Substitutions in a nanobody designed against an Rrf2 family regulator

The target is an Rrf2 family transcriptional regulator from Enterobacteriaceae.

Target sequence: MMKDNSGSQRASVAVMVMIKFVKQYTGKPISLRQLSKETVSLSYLEQIFRYLRESSLVKATRGPGGGYIPTKENYSVGDIVRAMKCSGLYTQHVILAALDNISLTSLQEDTNYQLSAIE

Starting nanobody, numbered sequentially along its chain: QVKLEESGGGSVQTGGSLRLTCAASGRTFSRLNMGWFRQAPGKEREFVSGITAGDGSTGYADSVKGRFTISRDNAKNTVDLQMNSLKPEDTAIYYCAALLIARTGGIVILQEYWGQGTQVTVSS

In silico complex, binder last:
């Protein structure tokens, strides 16, 4: 039988990557090579950032010191899920509304974490 | 790990009713966003109905509104799909699906689970 991958794994990784990206951003573009040192392989980052760029969540810059910059001050998990072209339950308005209420900023500020949903 | 098992499928005549049940294993049931999808032969899988973990908000595909009702029972760890006024075009394999949204260490984990499917056949 089928155990479908609606893009959940890619979306989960993309959220983690975007948290690190926003946290590292000081006003100067960030290269994917720089970001790969703390996240995932360069190859996988290129795939994720292609989706993010196509959805206008990041902007590529050229020239010396080139890389990526954010296009928004605040991102939600919903923004990322839409960008990753997830399917299945993620296409439902009620699910996306719930994900839109989870900001990346709130995730950065949580210092006492517990993975309660995987118990 | 969450495991989903559908039951209640079968054959009925046009105008009939069936009730599908999805039983979920694990202690995380109350946190699962649940839904039903269906796939007819030669067609892509399509959304039928969903119900959120939080406030229990529901959604339905236009093709089933007014005929199908989704409900959840957190005590029994089940989600039901009551299907009334069935039509031949409702014939499909119906799949239960769940989405778990977990937060830890500045990380959001999105985990998706699917059942094996149960056949619904509506004859004219």
């Amino acid at each position: 039988m089928m155990k479908d991958n609606s893009g959940s794994q890619r979306a989960s990784v993309a959220v983690m990557v975007m948290i690190k990206f926003v946290k590292q951003y000081t006003g100067k573009p960030i290269s994917l090579r720089q970001l790969s040192k703390e996240t995932v392989s360069l190859s996988y980052l290129e795939q994720i950032f292609r989706y993010l760029r196509e959805s206008s969540l990041v902007k590529a810059t050229r020239g010396p010191g080139g890389g990526y910059i954010p296009t928004k001050e605040n991102y939600s998990v919903g923004d990322i899920v839409r960008a990753m072209k997830c399917s299945g339950l993620y296409t439902q308005h009620v699910i996306l509304a719930a994900l839109d209420n989870i900001s990346l900023t709130s995730l950065q500020e949580d210092t006492n974490y517990q993975l309660s949903a995987i118990e | 790990q969450v495991k989903l098992e559908e039951s209640g499928g079968g054959s009925v005549q046009t105008g009939g009713s069936l009730r599908l049940t999805c039983a979920a294993s694990g202690r995380t049931f109350s946190r699962l966003n649940m839904g039903w999808f269906r796939q007819a032969p030669g067609k892509e899988r399509e959304f039928v109905s969903g119900i959120t973990a939080g406030d229990g908000s529901t959604g339905y595909a236009d093709s089933v509104k007014g005929r199908f009702t989704i409900s959840r029972d957190n005590a029994k760890n089940t989600v039901d799909l009551q299907m009334n006024s069935l039509k031949p075009e409702d014939t499909a394999i119906y799949y239960c699906a769940a989405l778990l949204i977990a937060r830890t260490g500045g990380i959001v984990i999105l985990q998706e689970y699917w059942g094996q499917g149960t056949q619904v056949t509506v004859s004219s």

All structures and binding effects below are computed predictions, and none has been measured in an experiment.

1. Q: Binder Arg31 in CDR1 hydrogen-bonds to the backbone of target Ser116, Thr52 in CDR2 grazes target Val94 and Ile95, and Glu112 in CDR3 hydrogen-bonds to target Ser6. What do Arg31Thr, Thr52Leu and Glu112Thr do together? A: Predicted binding is reduced, and the starting design stays. The variant has no reliable placement on the target. Threonine may be too short to make the original hydrogen bonds, though no single substitution can be blamed.

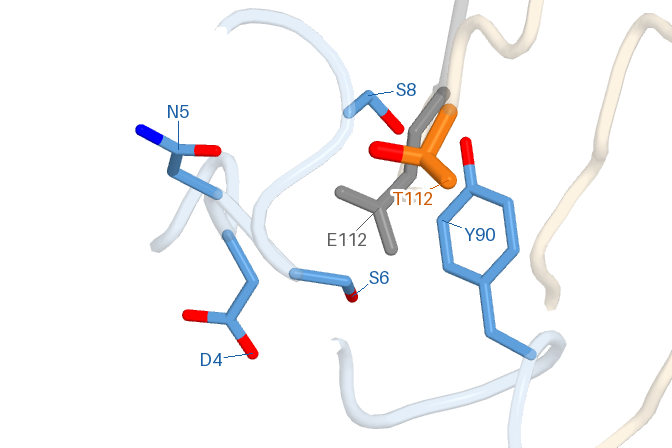
Glu112Thr, laid onto the earlier pose, is shown with target Asp4, Asn5, Ser6, Ser8 and Tyr90, with the old side chain gray, the new one orange and target residues blue. These views use one predicted model apiece and draw its polar contacts as dashes; the description keeps to bonds found in a majority of the models.

2. Q: What happens when Glu112Asn alone replaces the binder's hydrogen-bond partner for target Ser6? A: Predicted binding is essentially unchanged, so the substitution is not kept. Asn112 rests against target Tyr90 instead, while binder Ile109 loses contact with target Leu115. The Ser6 bond and the negative charge both appear dispensable, perhaps because the new packing compensates.

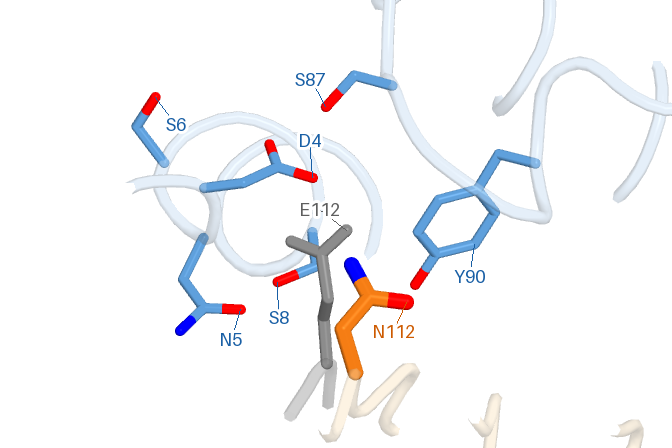
Glu112Asn is shown with target Asn5, Ser6, Ser87 and Tyr90.

3. Q: Binder Leu99 in CDR3 lies against target Tyr90. How does Leu99Tyr fare? A: It reduces predicted binding and is dropped. No dependable pose emerges. A plausible reason is that the space beside target Tyr90 accommodates leucine more easily than a long, rigid aromatic side chain.

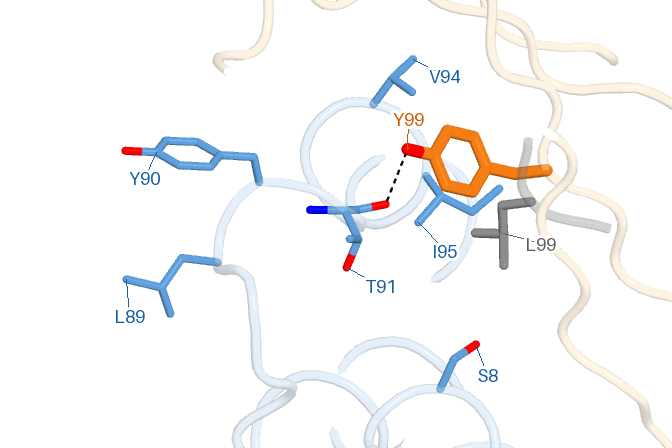
Leu99Tyr is shown with target Leu89, Tyr90, Val94 and Ile95.

4. Q: Binder Arg31 and Glu112 hydrogen-bond to target Ser116 and Ser6, respectively, and Ala102 in CDR3 brushes target Leu115. What follows from Arg31Gln, Ala102Arg and Glu112Ala? A: The combination is set aside, with predicted binding reduced. Its position on the target is uncertain. The trial alters both hydrogen-bonding side chains and puts a large charged group near a hydrophobic leucine, and any of these could contribute.

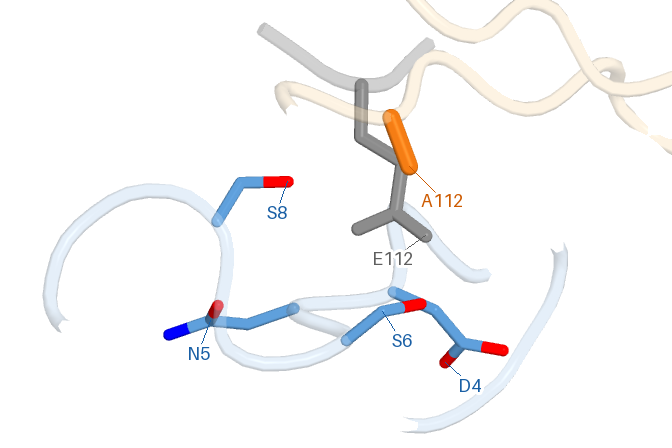
Glu112Ala, laid onto the earlier pose, is shown with target Asp4, Asn5, Ser6 and Ser8.

5. Q: In CDR3, binder Val108 contacts target Val15 and Leu107, and Ile109 contacts target Leu115. Binder Leu110 meets target Tyr90 and hydrogen-bonds through its backbone to target Ser12. What is the effect of Val108Pro, Ile109Trp and Leu110Met? A: Predicted binding is reduced, leaving the starting design in place. The complex cannot be modelled with confidence. The new residues are all hydrophobic, so shape may be the issue: proline restricts the backbone, and tryptophan needs much more room than isoleucine.

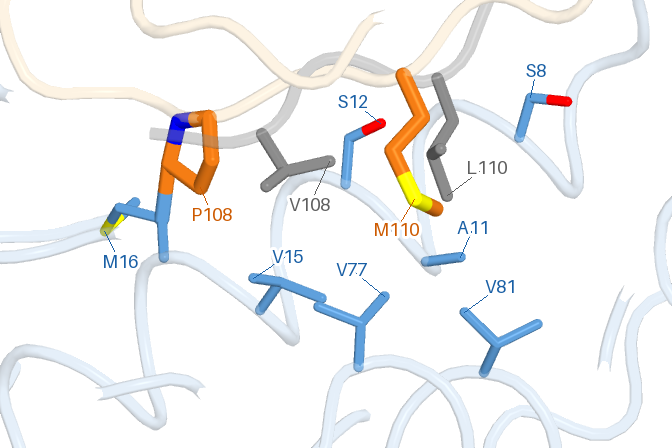
Leu110Met and Val108Pro are shown with target Ala11, Ser12, Val15 and Met16.

6. Q: Within CDR3, binder Ala98 lightly touches target Leu89, Leu99 sits against target Tyr90, and Ala102 skims target Leu115. How do Ala98Asn, Leu99Glu and Ala102Lys perform? A: Together they reduce predicted binding and are discarded. There is no trustworthy pose to inspect. Polar and charged groups would pay to shed water against these largely nonpolar neighbours, a possible cost that cannot be assigned to one position.

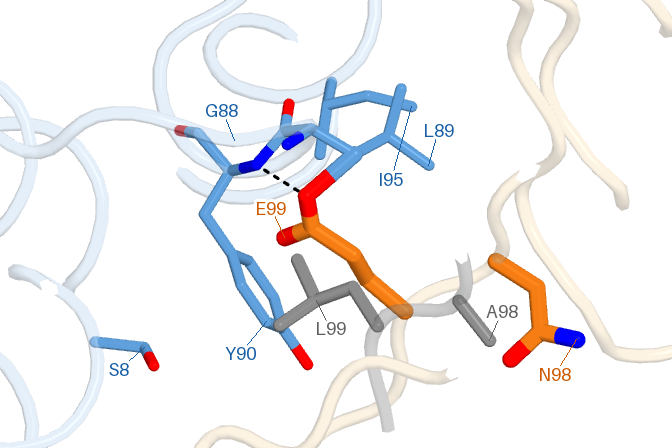
Leu99Glu and Ala98Asn are shown with target Gly88, Leu89, Tyr90 and Ile95.

7. Q: What does Leu99Phe do at the binder's contact with target Tyr90? A: Predicted binding is reduced, and leucine stays. This variant also lacks a reliable pose. Since phenylalanine is tyrosine without the hydroxyl, the pair of results suggests that the ring itself fits poorly here.

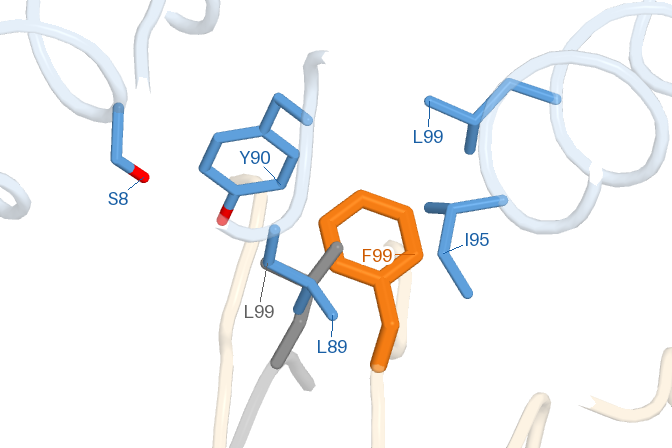
Leu99Phe is shown with target Leu89, Tyr90, Ile95 and Leu99.

8. Q: Binder Arg31 bonds to the backbone of target Ser116, Leu99 contacts target Tyr90, and Arg103 in CDR3 lies against target Ile102 and Leu107. What comes of Arg31Thr, Leu99Asn and Arg103Phe? A: Predicted binding is improved, and all three carry forward in the best design so far. Thr31 makes no lasting contact, Asn99 meets target Leu89 and Tyr90, and Phe103 contacts target Val77, Ile102 and Leu107. Binder Leu100 and Gln111 gain backbone hydrogen bonds to target Tyr90, and Glu112 reaches target Gly88, while Val108 loses target Leu107 and Ile109 loses target Leu115. Phenylalanine plausibly suits its hydrophobic neighbours better than charged arginine, but the trial does not isolate it.

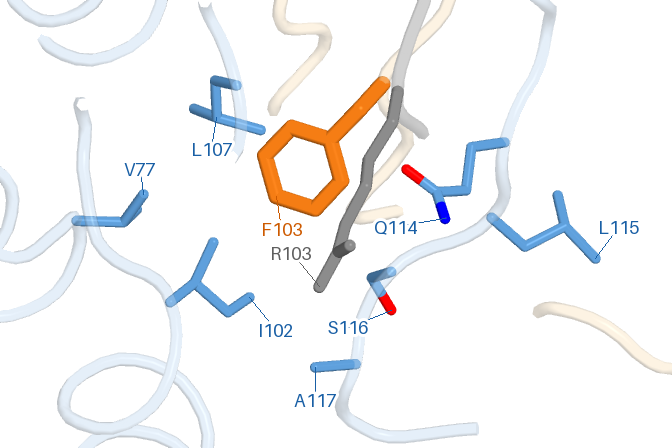
Arg103Phe is shown with target Val77, Ile102, Leu107 and Leu115.

9. Q: Binder Asn33 in CDR1 touches target Ile95. In CDR3, Asn99 contacts target Leu89 and Tyr90, and the backbone of Gln111 bonds to that tyrosine. What do Asn33Met, Asn99Ile and Gln111Tyr bring? A: They improve predicted binding, making this the best design so far. Met33 spans target Ile95, Ala98 and Leu99, while Ile99 and Tyr111 keep their predecessors' contacts. Binder Thr52 gains target Ala98, and Val108 regains target Leu107. Binder Leu100 loses its hydrogen bond, Phe103 leaves target Ile102, and Leu110 leaves target Ala11. Replacing polar amides with hydrophobic side chains probably suits this nonpolar surface, though the credit belongs to the set.

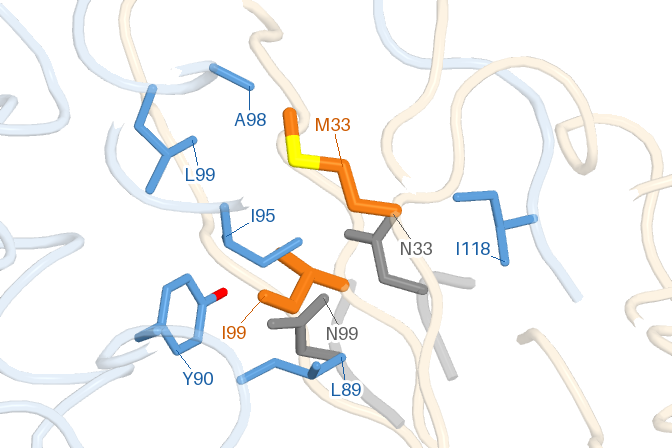
Asn33Met and Asn99Ile are shown with target Leu89, Tyr90, Ile95, Ala98 and Leu99.

10. Q: Binder Met33 covers target Ile95, Ala98 and Leu99. In CDR3, Ala97 contacts target Leu89, and Ile99 contacts target Leu89 and Tyr90. How do Met33Trp, Ala97Phe and Ile99Met compare? A: Predicted binding is greatly reduced, and none is retained. The variant finds no convincing pose. Added rings at binder positions 33 and 97 may overfill the interface, and methionine lacks isoleucine's branched shape.

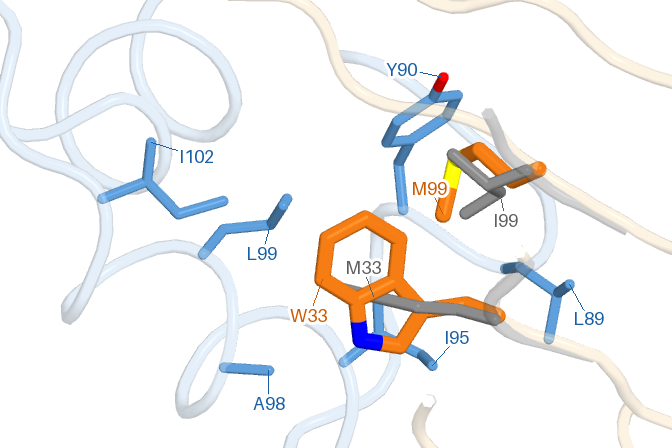
Met33Trp and Ile99Met, laid onto the earlier pose, are shown with target Leu89, Tyr90, Ile95, Ala98 and Leu99.

11. Q: Binder Arg27 in CDR1 and Leu100 in CDR3 have no consistent target contact, and Gly50 in CDR2 just reaches target Val94. What results from Arg27Lys, Gly50Leu and Leu100Pro? A: The best design so far stands, as predicted binding is sharply reduced. No reliable complex is obtained. The sparse original contacts explain little, but leucine might crowd the site of the glycine, or proline might distort CDR3.

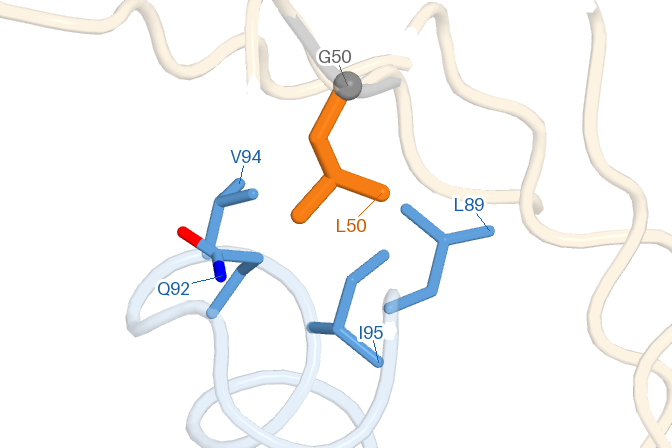
Gly50Leu, laid onto the earlier pose, is shown with target Leu89, Gln92, Val94 and Ile95.

12. Q: Binder Gly50 and Gly59 in CDR2 both graze target Val94, while Thr104 in CDR3 has no stable target partner. What happens with Gly50Asn, Gly59Asn and Thr104Ser? A: Predicted binding is strongly reduced, so the set is dropped. The binder's placement becomes uncertain. The glycines may leave room for target Val94 to approach, which would also fit the previous trial, although neither is tested alone.

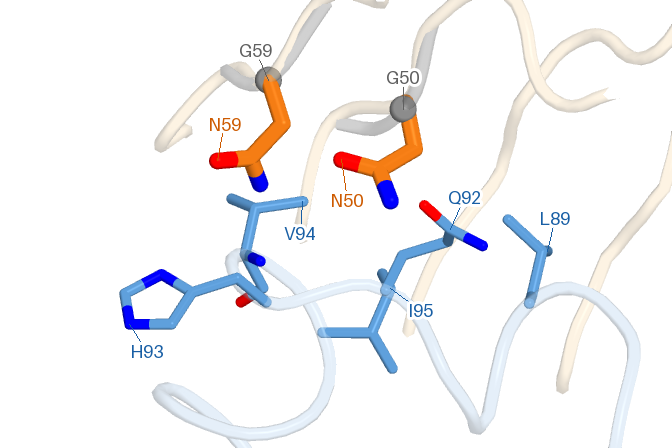
Gly50Asn and Gly59Asn, laid onto the earlier pose, are shown with target Gln92, His93, Val94 and Ile95.

13. Q: Binder Gly59 skims target Val94, and Gly106 in CDR3 makes no regular contact. Binder Phe103 lies against target Leu107, Asp110 and Tyr113, with a backbone-to-backbone hydrogen bond to that tyrosine. How do Gly59Phe, Phe103Thr and Gly106Arg fare? A: They greatly reduce predicted binding and are not adopted. No pose is dependable. Threonine offers much less packing surface than phenylalanine, and replacing the glycines could add crowding or restrict the loops.

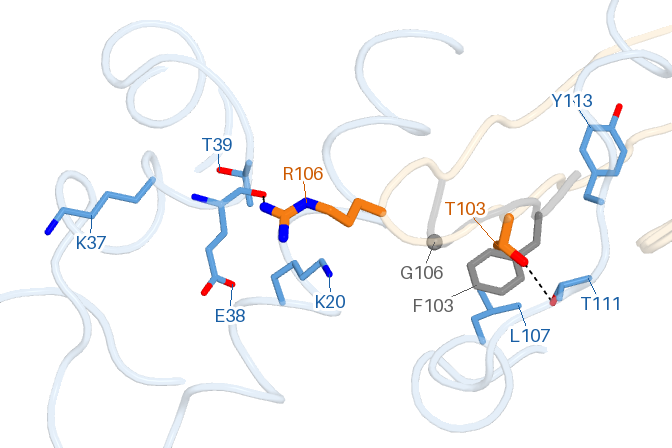
Phe103Thr and Gly106Arg are shown with target Lys20, Glu38, Leu107 and Tyr113.

14. Q: Binder Ala97 touches target Leu89, Phe103 contacts target Leu107, Asp110 and Tyr113, and Thr104 has no persistent partner. What do Ala97Met, Phe103Glu and Thr104Leu do? A: Predicted binding is much reduced, and the earlier residues stay. The modelled arrangement is unreliable. Glutamate would bring a negative charge near target Leu107 and the acidic Asp110, though extra bulk at binder position 97 is also a possible cause.

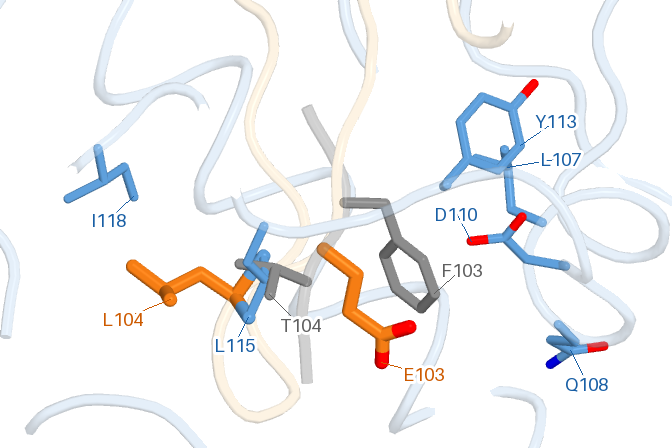
Phe103Glu and Thr104Leu are shown with target Leu107, Asp110, Tyr113 and Leu115.

15. Q: Binder Gly35 in CDR1 brushes target Leu89, Phe103 rests on target Leu107, Asp110 and Tyr113, and Gly106 has no settled contact. What is the outcome of Gly35Lys, Phe103Asn and Gly106Ala? A: These are discarded, with predicted binding reduced by a wide margin. Again no credible pose appears. Lysine may fit badly beside target Leu89. Every replacement of Phe103 is consistent with a preference for a large hydrophobic group, but each comes with other substitutions.

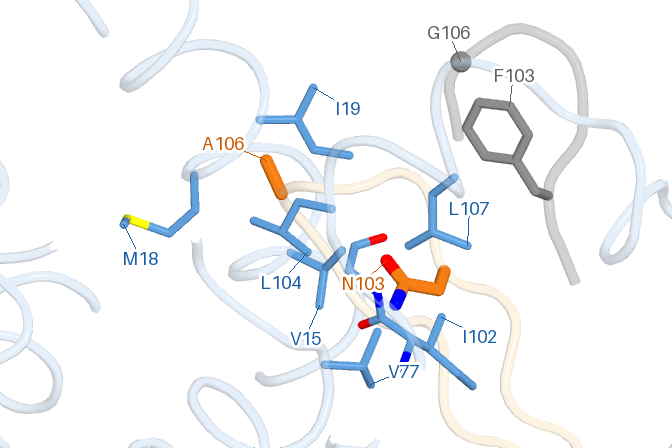
Phe103Asn and Gly106Ala, laid onto the earlier pose, are shown with target Val15, Ile19, Val77, Ile102 and Leu107.

16. Q: Binder Ile99 contacts target Leu89 and Tyr90. What does Ile99Leu, a return to the starting residue, do alone? A: Predicted binding is greatly reduced, so isoleucine stays. Leu99 keeps target Tyr90 but loses Leu89. Binder Tyr111 also loses its backbone hydrogen bond to target Tyr90, while Leu110 gains target Ala11. The two residues are isomers, which points to shape: branching nearer the backbone may let isoleucine meet both target residues.

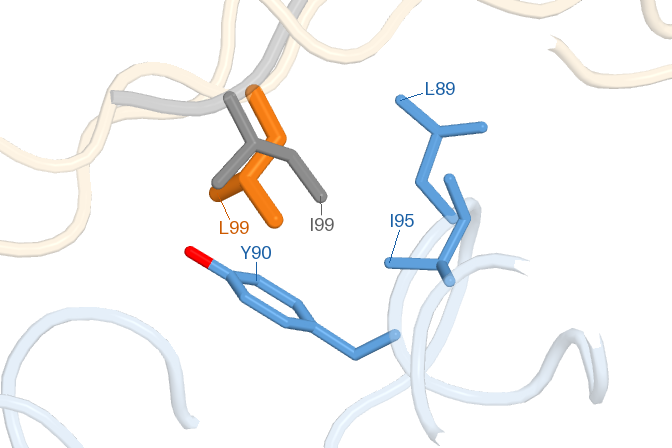
Ile99Leu is shown with target Leu89, Tyr90 and Ile95.

17. Q: Binder Ile51 in CDR2 makes only glancing contact with target Ile95. What is the effect of Ile51Gln? A: Predicted binding is reduced, and the substitution is left out. Gln51 has no lasting target contact. Binder Tyr111 loses its bond to target Tyr90, Leu110 trades packing on target Ser12 for Ala11, and Phe103 gains target Gln114. These distant shifts suggest an indirect effect, perhaps through the nanobody's own packing.

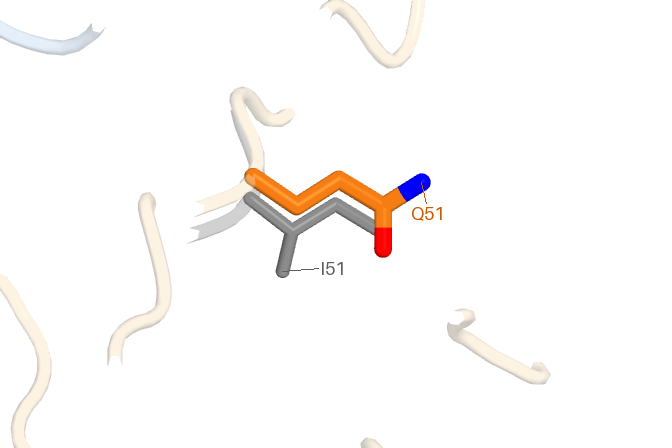
Ile51Gln is shown, with no target residue close enough to be drawn.

18. Q: Binder Thr31 in CDR1 has no consistent target contact. What happens when Thr31Arg restores the starting residue? A: Predicted binding is greatly improved, and this becomes the best design so far. Arg31 hydrogen-bonds to the backbone of target Asn112, and binder Arg27 gains contact with target Glu119. Binder Ala97, Leu110 and Glu112 lose packing on target Leu89, Ser12 and Tyr90, respectively. Arginine probably reaches a backbone that threonine cannot, suggesting that trial 8 gained despite Arg31Thr.

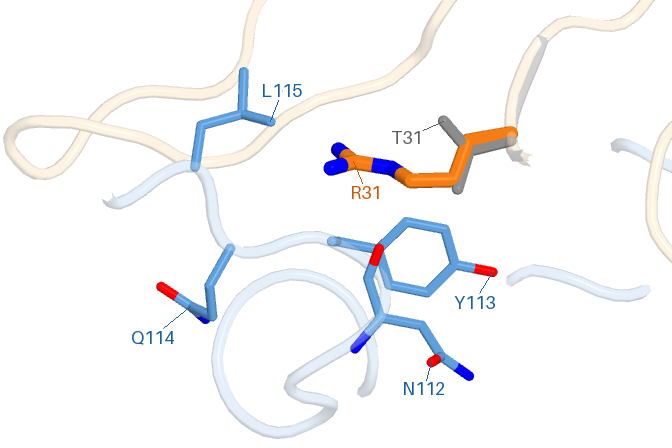
Thr31Arg is shown with target Asn112, Tyr113, Gln114 and Leu115.

The design from trial 18 is the best overall, with a confidently modelled interface and greatly improved predicted binding over the start. It differs from the start by Asn33Met, Leu99Ile, Arg103Phe and Gln111Tyr.

Final sequence: QVKLEESGGGSVQTGGSLRLTCAASGRTFSRLMMGWFRQAPGKEREFVSGITAGDGSTGYADSVKGRFTISRDNAKNTVDLQMNSLKPEDTAIYYCAAILIAFTGGIVILYEYWGQGTQVTVSS

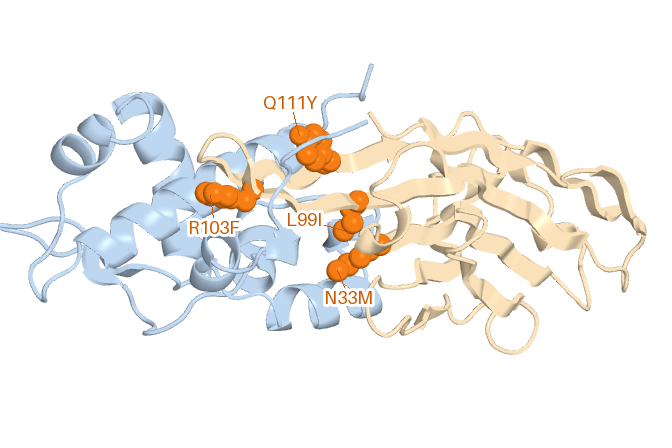
The whole final complex is shown with the target pale blue, the binder pale orange and the side chains that differ from the start as orange spheres.

For this target, the predictions favor closely fitted hydrophobic side chains supported by hydrogen bonds involving the backbone. The clearest preferences, each isolated by a single substitution, are isoleucine at binder position 99, against target Leu89 and Tyr90, and arginine at 31, reaching the backbone of target Asn112. Isoleucine at binder position 51 is also favored despite little direct contact.

With support only from combined substitutions, the predictions favor binder Met33 over target Ile95, Ala98 and Leu99, and binder Phe103 against target Leu107 and Gln108, with backbone bonds to target Tyr113 and Leu115. Binder Val108 covers target Val15, Met16 and Leu107, while the backbones of binder Leu110 and Tyr111 bond to target Ser12 and Tyr90, respectively. In the binder's framework, the untested Phe37 contacts target Gly88 and Leu89, and Phe47 contacts target Gln92.

The predictions disfavor aromatic rings at binder position 99, and even leucine in place of isoleucine there. More tentatively, they argue against small polar or acidic residues at binder position 103, prolines in CDR3, and enlarging binder Gly35, Gly50, Gly59, Ala97 or Ala102 where they approach the target.